Target, a DUF7351 domain-containing protein from unclassified Halobacteriales: MTRGPKTLDATCSICDTELSARYEDAIVSVSCENGHDYPRDFLPPKAVTGRTLEEAISIQKRRTLHDCELVRTGVCPACFDDVERRHTVLDVSQASHVLVATCEGCGRVSGAPLGMFLLREPPVVAFYHDHGVDVTETPLWELELVIAEPTVCSEDPLRLSLSIQRDGERLTLVVNTHARLLDSERACVTN

Starting nanobody, numbered sequentially along the chain: QVQLVESGGGLVQPGGRLRLSCAASGFIFGLYTMQWYRQSPGTERELVAAINSGGDGTDYGDSVKGRFTISRDNAKTTVYLEMNSLKPEDTATYYCSANFLLTTYWGRGTQVTVSS

Here is the predicted structure of the unmutated complex.
Amino acid sequence: MTRGPKTLDATCSICDTELSARYEDAIVSVSCENGHDYPRDFLPPKAVTGRTLEEAISIQKRRTLHDCELVRTGVCPACFDDVERRHTVLDVSQASHVLVATCEGCGRVSGAPLGMFLLREPPVVAFYHDHGVDVTETPLWELELVIAEPTVCSEDPLRLSLSIQRDGERLTLVVNTHARLLDSERACVTN
Amino acid sequence: QVQLVESGGGLVQPGGRLRLSCAASGFIFGLYTMQWYRQSPGTERELVAAINSGGDGTDYGDSVKGRFTISRDNAKTTVYLEMNSLKPEDTATYYCSANFLLTTYWGRGTQVTVSS
């Protein structure tokens, strides 16, 4: 089953070229003309059947966020057994820090960038809300935190900082390697 | 070091069968969607088959649907392509690919030739 490509009413946060969405080969993808890809995900054909591409992407996002919440608490989204969580770093320039979960029961492996695990944190929800963004209804490609690149702010223990900006205000988050929020700070950015 | 090493290609008659393997190392295999692509000289690379990280979701290019089967063994970090009812049009170099988030890896390819 193939849907799209369909031009979105959004531009790439990296290069400002237009974004398009596609469902092909059971994979939902969003990319720009310069090959900047937003997280690809597998979505079974029955999730797309009888729906628009935008509706299918919304379903994928909701499933991913629920899975991340379970993983963050140490639970396998598939079989509800315990997961072993591990921080790893990919060889890419953005979204390189990933929390990986391996299920002790069924052996399923999953992972997501650290920013994805933080989208439902109260300081994050509040920051986006104050800038007119409903995290629950906003596509992932419009949520900068999803692809934010952390910086190391402590090495023993390892602590990472993620920052996002909206309308002249910056939110800075400090997290540990299990995507637990340790601190948050909002500051006005002045020129 | 990331490696994807394809094997199992060769010369086969029309109507024949082949099984390709792609052995993976240097990355967390269970996170990755695995794919087979193919390319003939003078053509664009095309997707043949894809399988999700858990192995429970697959999809195929229209020209191979019903004839080819993708599978994976996460314990052996290997993805397979079973090719049945081979046609001369299936002659190509077959590439293994792995994709997770912003990372994509490619193998060097294995040749499949279908000729009488």

All structures and effects on binding described here are computed predictions, and none has been measured.

Candidate 1 introduces D56T in CDR2 and F100M and L101V in CDR3, and predicted affinity falls sharply. In the starting design, Phe100 rests on target Leu90, Val98 and Gly111, Leu101 lies against target Pro39 and Pro113, and Asp56 grazes target Arg108. The mutant cannot be placed reliably on the target, so the responsible mutation is unclear.

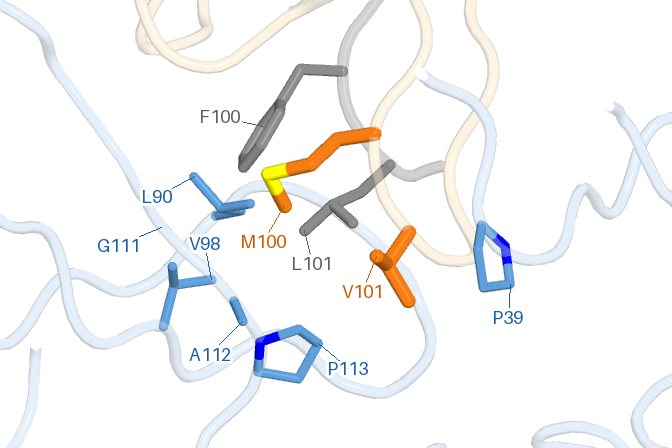
L101V and F100M near target Pro39, Leu90, Val98 and Pro113, with old side chains gray, new ones orange and target residues blue. In every panel, a dashed line is a polar contact in that particular model; the text goes by what most predictions agree on, which may be fewer bonds.

Candidate 2 combines L31R in CDR1 with T58Y in CDR2. Predicted binding is much weaker, and no dependable bound structure emerges. Thr58 only brushes target Phe42, but Leu31 sits on target Val100, Val109 and Ser110, a largely nonpolar patch that may suit a charged arginine poorly.

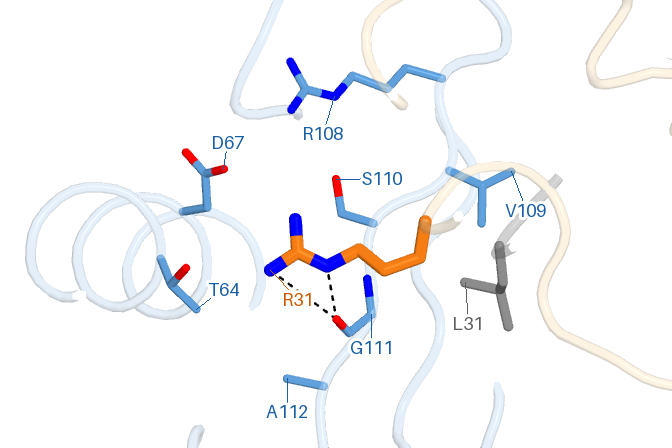
L31R near target Arg108, Val109 and Ser110.

With I28K in CDR1 and G57F in CDR2, the modelled interface deteriorates severely. Ile28 originally skims target Arg86, Thr88, Val100 and Val109, and Gly57 skims target Phe42. Lysine could be unwelcome near arginine and valines, but the mutant's placement is too uncertain to tell.

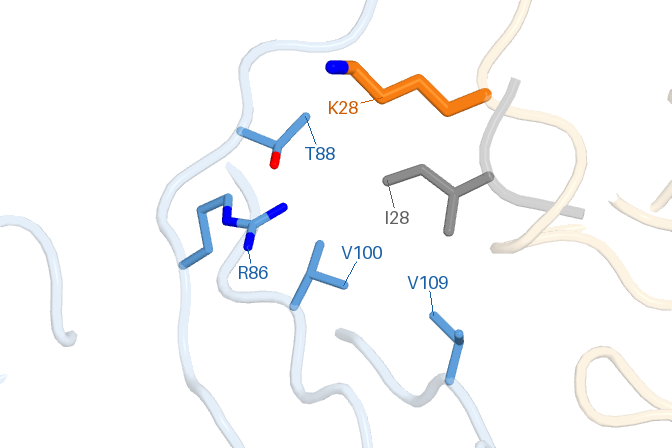
I28K near target Arg86, Thr88, Val100 and Val109.

Candidate 4 makes the CDR2 mutations N52D and S53N, and predicted affinity rises. Asp52 lies against target Phe42 as the asparagine did. Whereas Ser53 hardly reaches target Val109, the longer Asn53 hydrogen-bonds to its backbone, a plausible source of the gain. Binder Gln35 also gains a hydrogen bond to the backbone of target Asp25. This becomes the best design so far.

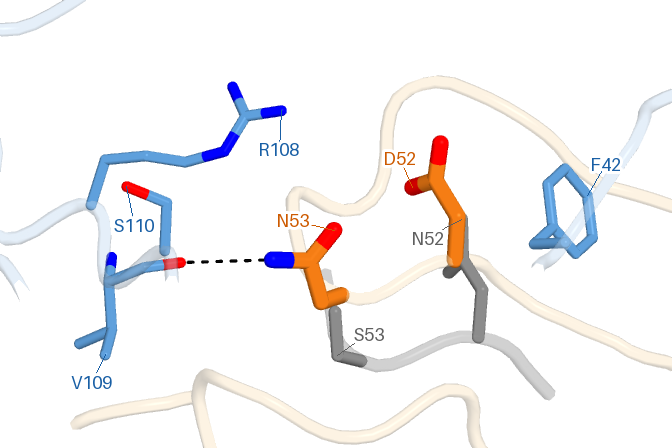
S53N and N52D near target Phe42 and Val109.

Adding D56N and D59F in CDR2 gives weaker predicted binding. Asp56 forms a salt bridge with target Arg108 in the best design so far, while neutral Asn56 makes no lasting contact. Phe59 keeps the aspartate's contacts with target Ala26 and Pro45 and adds Phe42. That apparently fails to offset the lost bridge, along with the loss of binder Gln35's hydrogen bond and binder Thr103's contact with target Leu90.

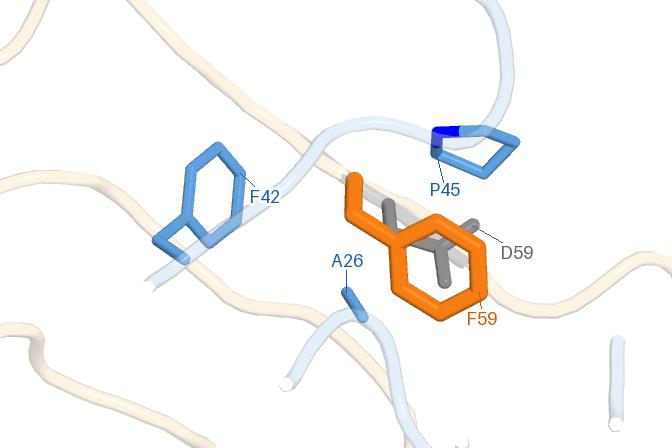
D59F near target Ala26, Phe42 and Pro45.

Candidate 6 carries L101S and T104Q in CDR3, and the modelled interaction gets stronger. Ser101 gives up the leucine's packing on target Pro39 and Pro113 but keeps the main-chain hydrogen bond to the backbone of target Arg40. Thr104's hydrogen bond to Arg40 fades to a light touch with Gln104, and binder Asn99 bonds to that arginine instead. These contacts do not readily explain the gain. Both mutations are carried forward.

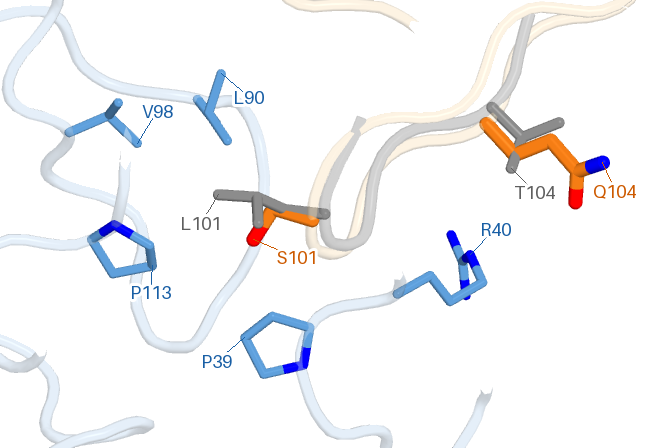
L101S and T104Q near target Pro39, Arg40 and Pro113.

When Q35L in CDR1 is paired with D52I in CDR2, predicted binding is reduced. Leu35 trades the hydrogen bond to the backbone of target Asp25 for packing on target Ile27, and Ile52 meets target Phe42 as the aspartate did. Hydrogen bonds from binder Tyr37 to target Asp25 and from binder Asn99 to target Arg40 vanish, as does binder Leu102's contact with target Val92. The added hydrophobicity seems a poor exchange for these losses.

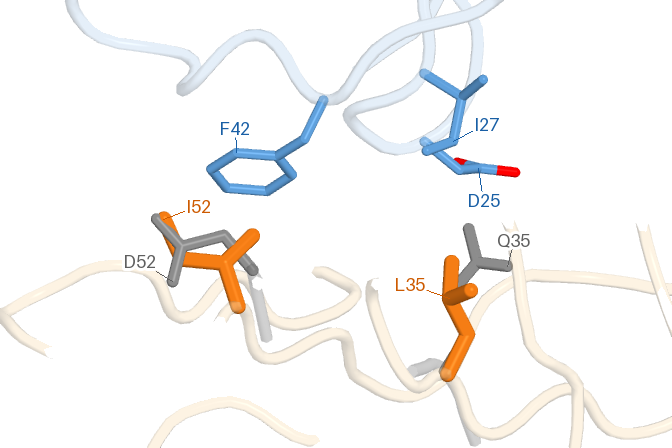
D52I and Q35L near target Asp25, Ile27 and Phe42.

Candidate 8 introduces D56Y, F100L and L102D, and predicted affinity falls. Tyr56 cannot keep the salt bridge to target Arg108, and Leu100 withdraws from target Leu90, Val98 and Gly111. Leu102 had nestled among target Asp37, Tyr38, Pro39, Val92 and Gln94; Asp102 makes only glancing contacts, possibly repelled by target Asp37 and Asp91. Any of these changes could contribute.

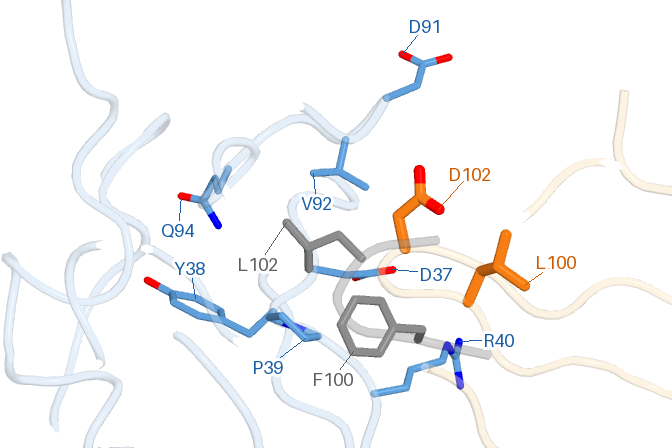
L102D and F100L near target Asp37, Arg40, Asp91 and Val92.

Candidate 9 combines G57Y in CDR2 with N99L and T103L in CDR3, and the modelled interface improves. Tyr57 covers target Phe42 and Pro44, which glycine has no side chain to do. Leu99 replaces a hydrogen bond to target Arg40 with packing on Ile27 and Arg40. Leu103 spans target Leu90 and Val92, where threonine packed only on Leu90. The backbone hydrogen bond from position 103 to Arg40 is lost, but binder Ser101 gains one. Broader nonpolar contact probably underlies the gain, and all three mutations enter the best design so far.

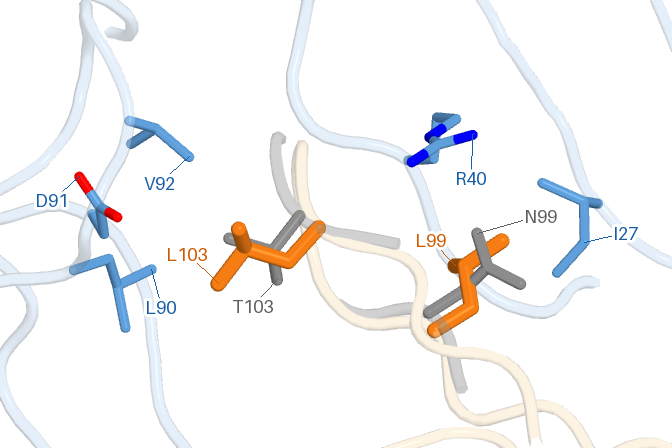
T103L and N99L near target Ile27, Arg40, Leu90 and Val92.

With T33Y in CDR1 and D56M and T58P in CDR2, the modelled interaction gets weaker. Tyr33 retains the threonine's contact with target Phe42 and adds a hydrogen bond to target Asp41. However, Met56 loses the salt bridge to target Arg108, Pro58 loses the threonine's faint contacts, and binder Leu102 shifts from target Gln94 to Pro39. The missing bridge is again a suspect.

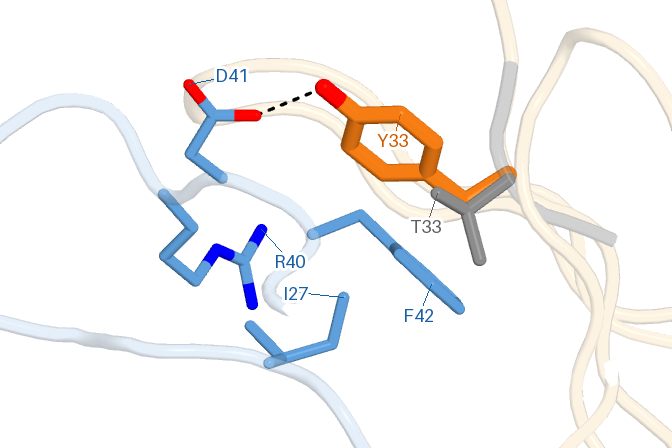
T33Y near target Asp41 and Phe42.

Candidate 11 makes the CDR2 mutations I51F and Y57D. Predicted binding is reduced. Phe51 loses the isoleucine's slight touch on target Phe42, while Asp57 still meets target Phe42 and Pro44 and forms a salt bridge with target Arg63. Meanwhile binder Asp56 loses its bridge to target Arg108, and binder Leu31 leaves target Val100. The new ion pair may not repay these losses and the removal of an aromatic ring.

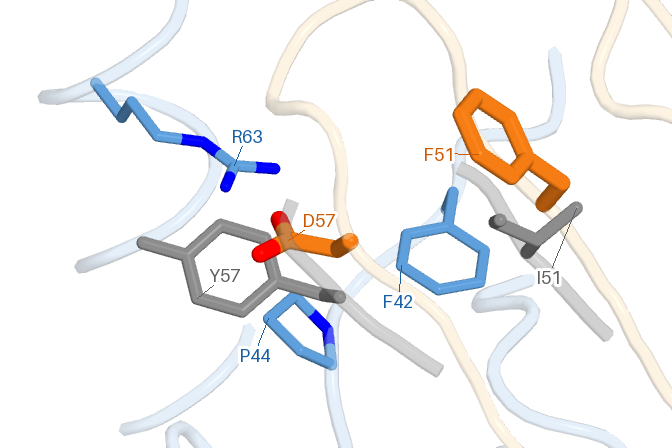
Y57D and I51F with target Phe42, Pro44 and Arg63.

Placing tyrosines in CDR1 through G30Y and T33Y makes predicted affinity fall steeply. Tyr30 reaches target Val100, Thr102 and Val109, and Tyr33 packs on target Ile27, Asp41 and Phe42, hydrogen-bonding to Asp41 and the Phe42 backbone. Yet binder Leu31 loses target Val109 and Ser110, and binder Asn53 loses its hydrogen bond to Val109. The bulky rings appear to displace more valuable contacts than they create.

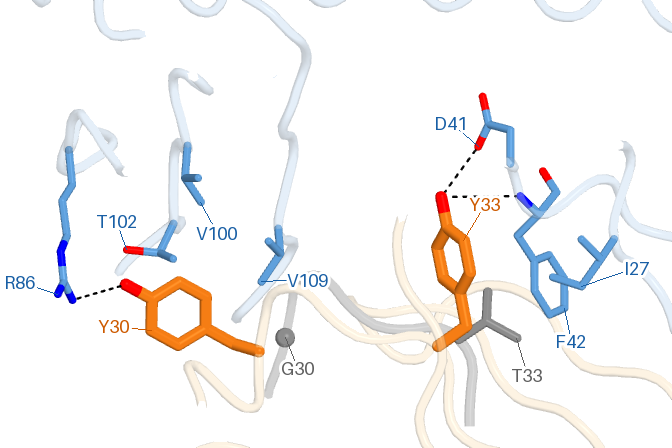
T33Y and G30Y near target Asp41, Phe42, Val100 and Val109.

Candidate 13 carries D56N, F100L and L103F, and predicted binding is far weaker. Asn56 offers target Arg108 a hydrogen bond in place of the salt bridge. Leu100 merely grazes target Leu90, and Phe103 keeps target Val92 but loses Leu90. Binder Ser101 loses its bond to the backbone of target Arg40, and binder Leu102 leaves target Val92 and Gln94. This suggests that CDR3 depends on side-chain shape as well as hydrophobicity.

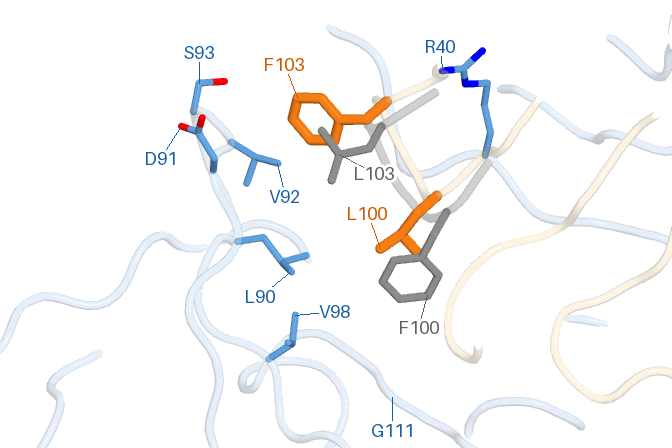
L103F and F100L near target Leu90, Val92, Val98 and Gly111.

After G54W in CDR2 and Q104E in CDR3, predicted binding is essentially unchanged. Both positions previously made only light contact. Trp54 now lies on target Pro77, Ala78 and Arg108 and hydrogen-bonds to the backbone of target Val109, while Glu104 forms a salt bridge with target Arg40. Binder Asp59 loses target Ala26, but it is unclear why the additions bring no benefit. Neither mutation is kept.

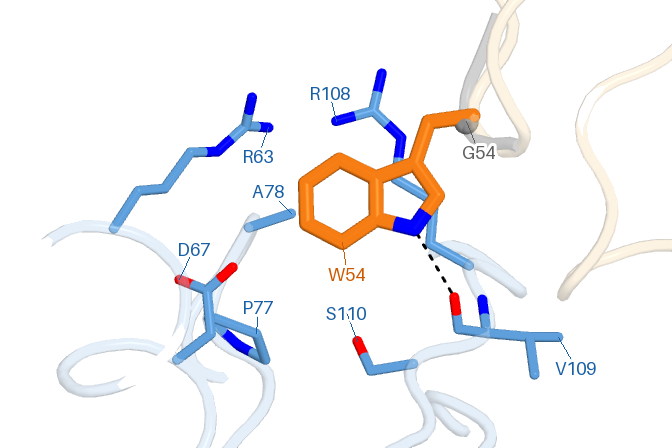
G54W near target Pro77, Ala78, Arg108 and Val109.

Candidate 15 introduces L99I and F100Q in CDR3, and the modelled interface deteriorates markedly. Ile99 preserves the leucine's contacts with target Ile27 and Arg40. Polar Gln100 scarcely reaches target Leu90 and abandons Val98 and Gly111, making removal of the phenyl ring the likelier cause.

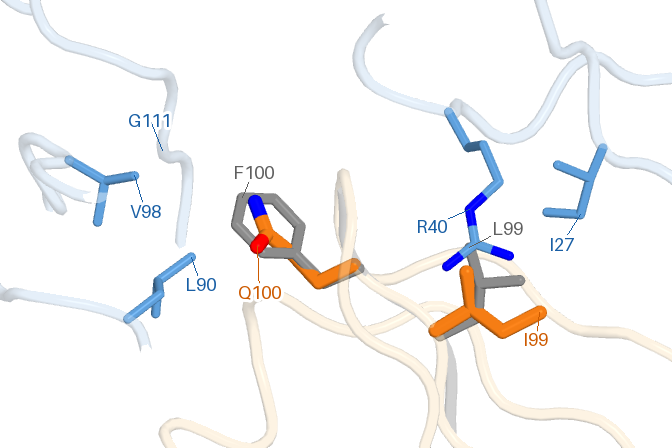
L99I and F100Q near target Ile27, Arg40, Leu90 and Val98.

With L31K, S101Y and L102F, predicted binding is greatly reduced, and the complex cannot be modelled reliably. The mutations put a charge where Leu31 meets target Val100 and Val109, and rings where Ser101 bonds to target Arg40 and Leu102 fits against target Asp37, Val92 and Gln94. Either a misplaced charge or crowding could be responsible.

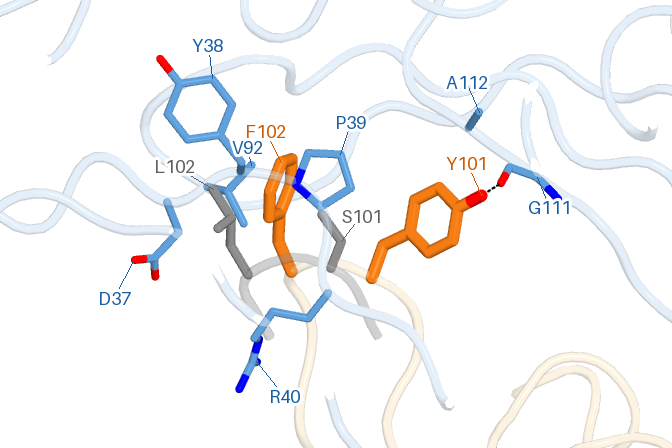
L102F and S101Y near target Asp37, Pro39, Arg40 and Val92.

Candidate 17 pairs Q35E with Y57R, and predicted affinity falls. Glu35, like the glutamine, only skims target Asp25 and Ile27. Arg57 still contacts target Phe42 and Pro44 but brings a positive charge close to target Arg63. Repulsion may contribute, though the candidate with Asp57 also fares worse, which hints that the neutral ring itself matters.

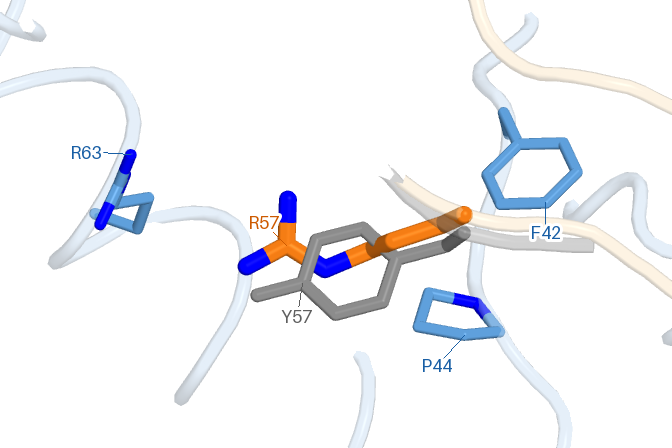
Y57R near target Phe42, Pro44 and Arg63.

The best design overall is candidate 9, which carries N52D, S53N, G57Y, N99L, L101S, T103L and T104Q. Its interface is modelled with confidence, and its predicted binding is much stronger than that of the starting design.

Final sequence: QVQLVESGGGLVQPGGRLRLSCAASGFIFGLYTMQWYRQSPGTERELVAAIDNGGDYTDYGDSVKGRFTISRDNAKTTVYLEMNSLKPEDTATYYCSALFSLLQYWGRGTQVTVSS

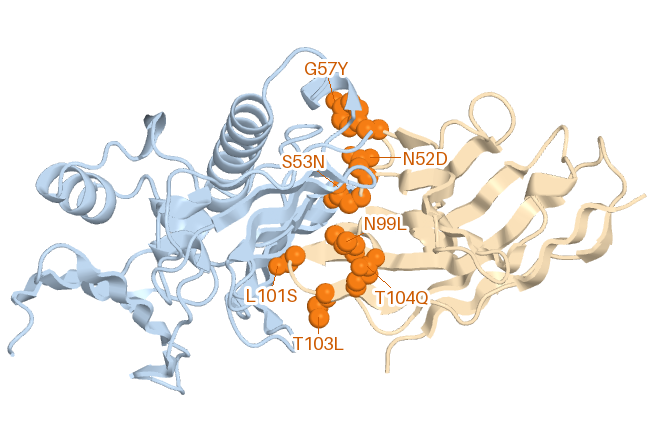
The final complex, with the target pale blue, the binder pale orange and side chains that differ from the start shown as orange spheres.

The predictions favor a binder that covers this target's nonpolar patches with well-fitting side chains, although mutations were always tried in groups and individual roles are inferred. In CDR3, that means Phe100 on target Leu90, Val98 and Gly111, leucines at 102 and 103 around target Val92, and Leu99 on target Ile27 and Arg40. A small residue at 101 suffices, its backbone bonding to target Arg40. In CDR1, Leu31 covers target Val100 and Val109. CDR2 benefits from a neutral aromatic at 57 over target Phe42 and Pro44, an asparagine at 53 bonding to the backbone of target Val109, and an aspartate at 56 opposite target Arg108. Framework Tyr37 and Leu47 hold target Asp25.

The predictions disfavor replacing binder Phe100 or Asp56, placing charges at binder positions 28, 31, 57 or 102, and adding bulky rings at 30 and 33 or at 101 to 103. New contacts are no guarantee of stronger predicted binding, particularly when established ones are lost.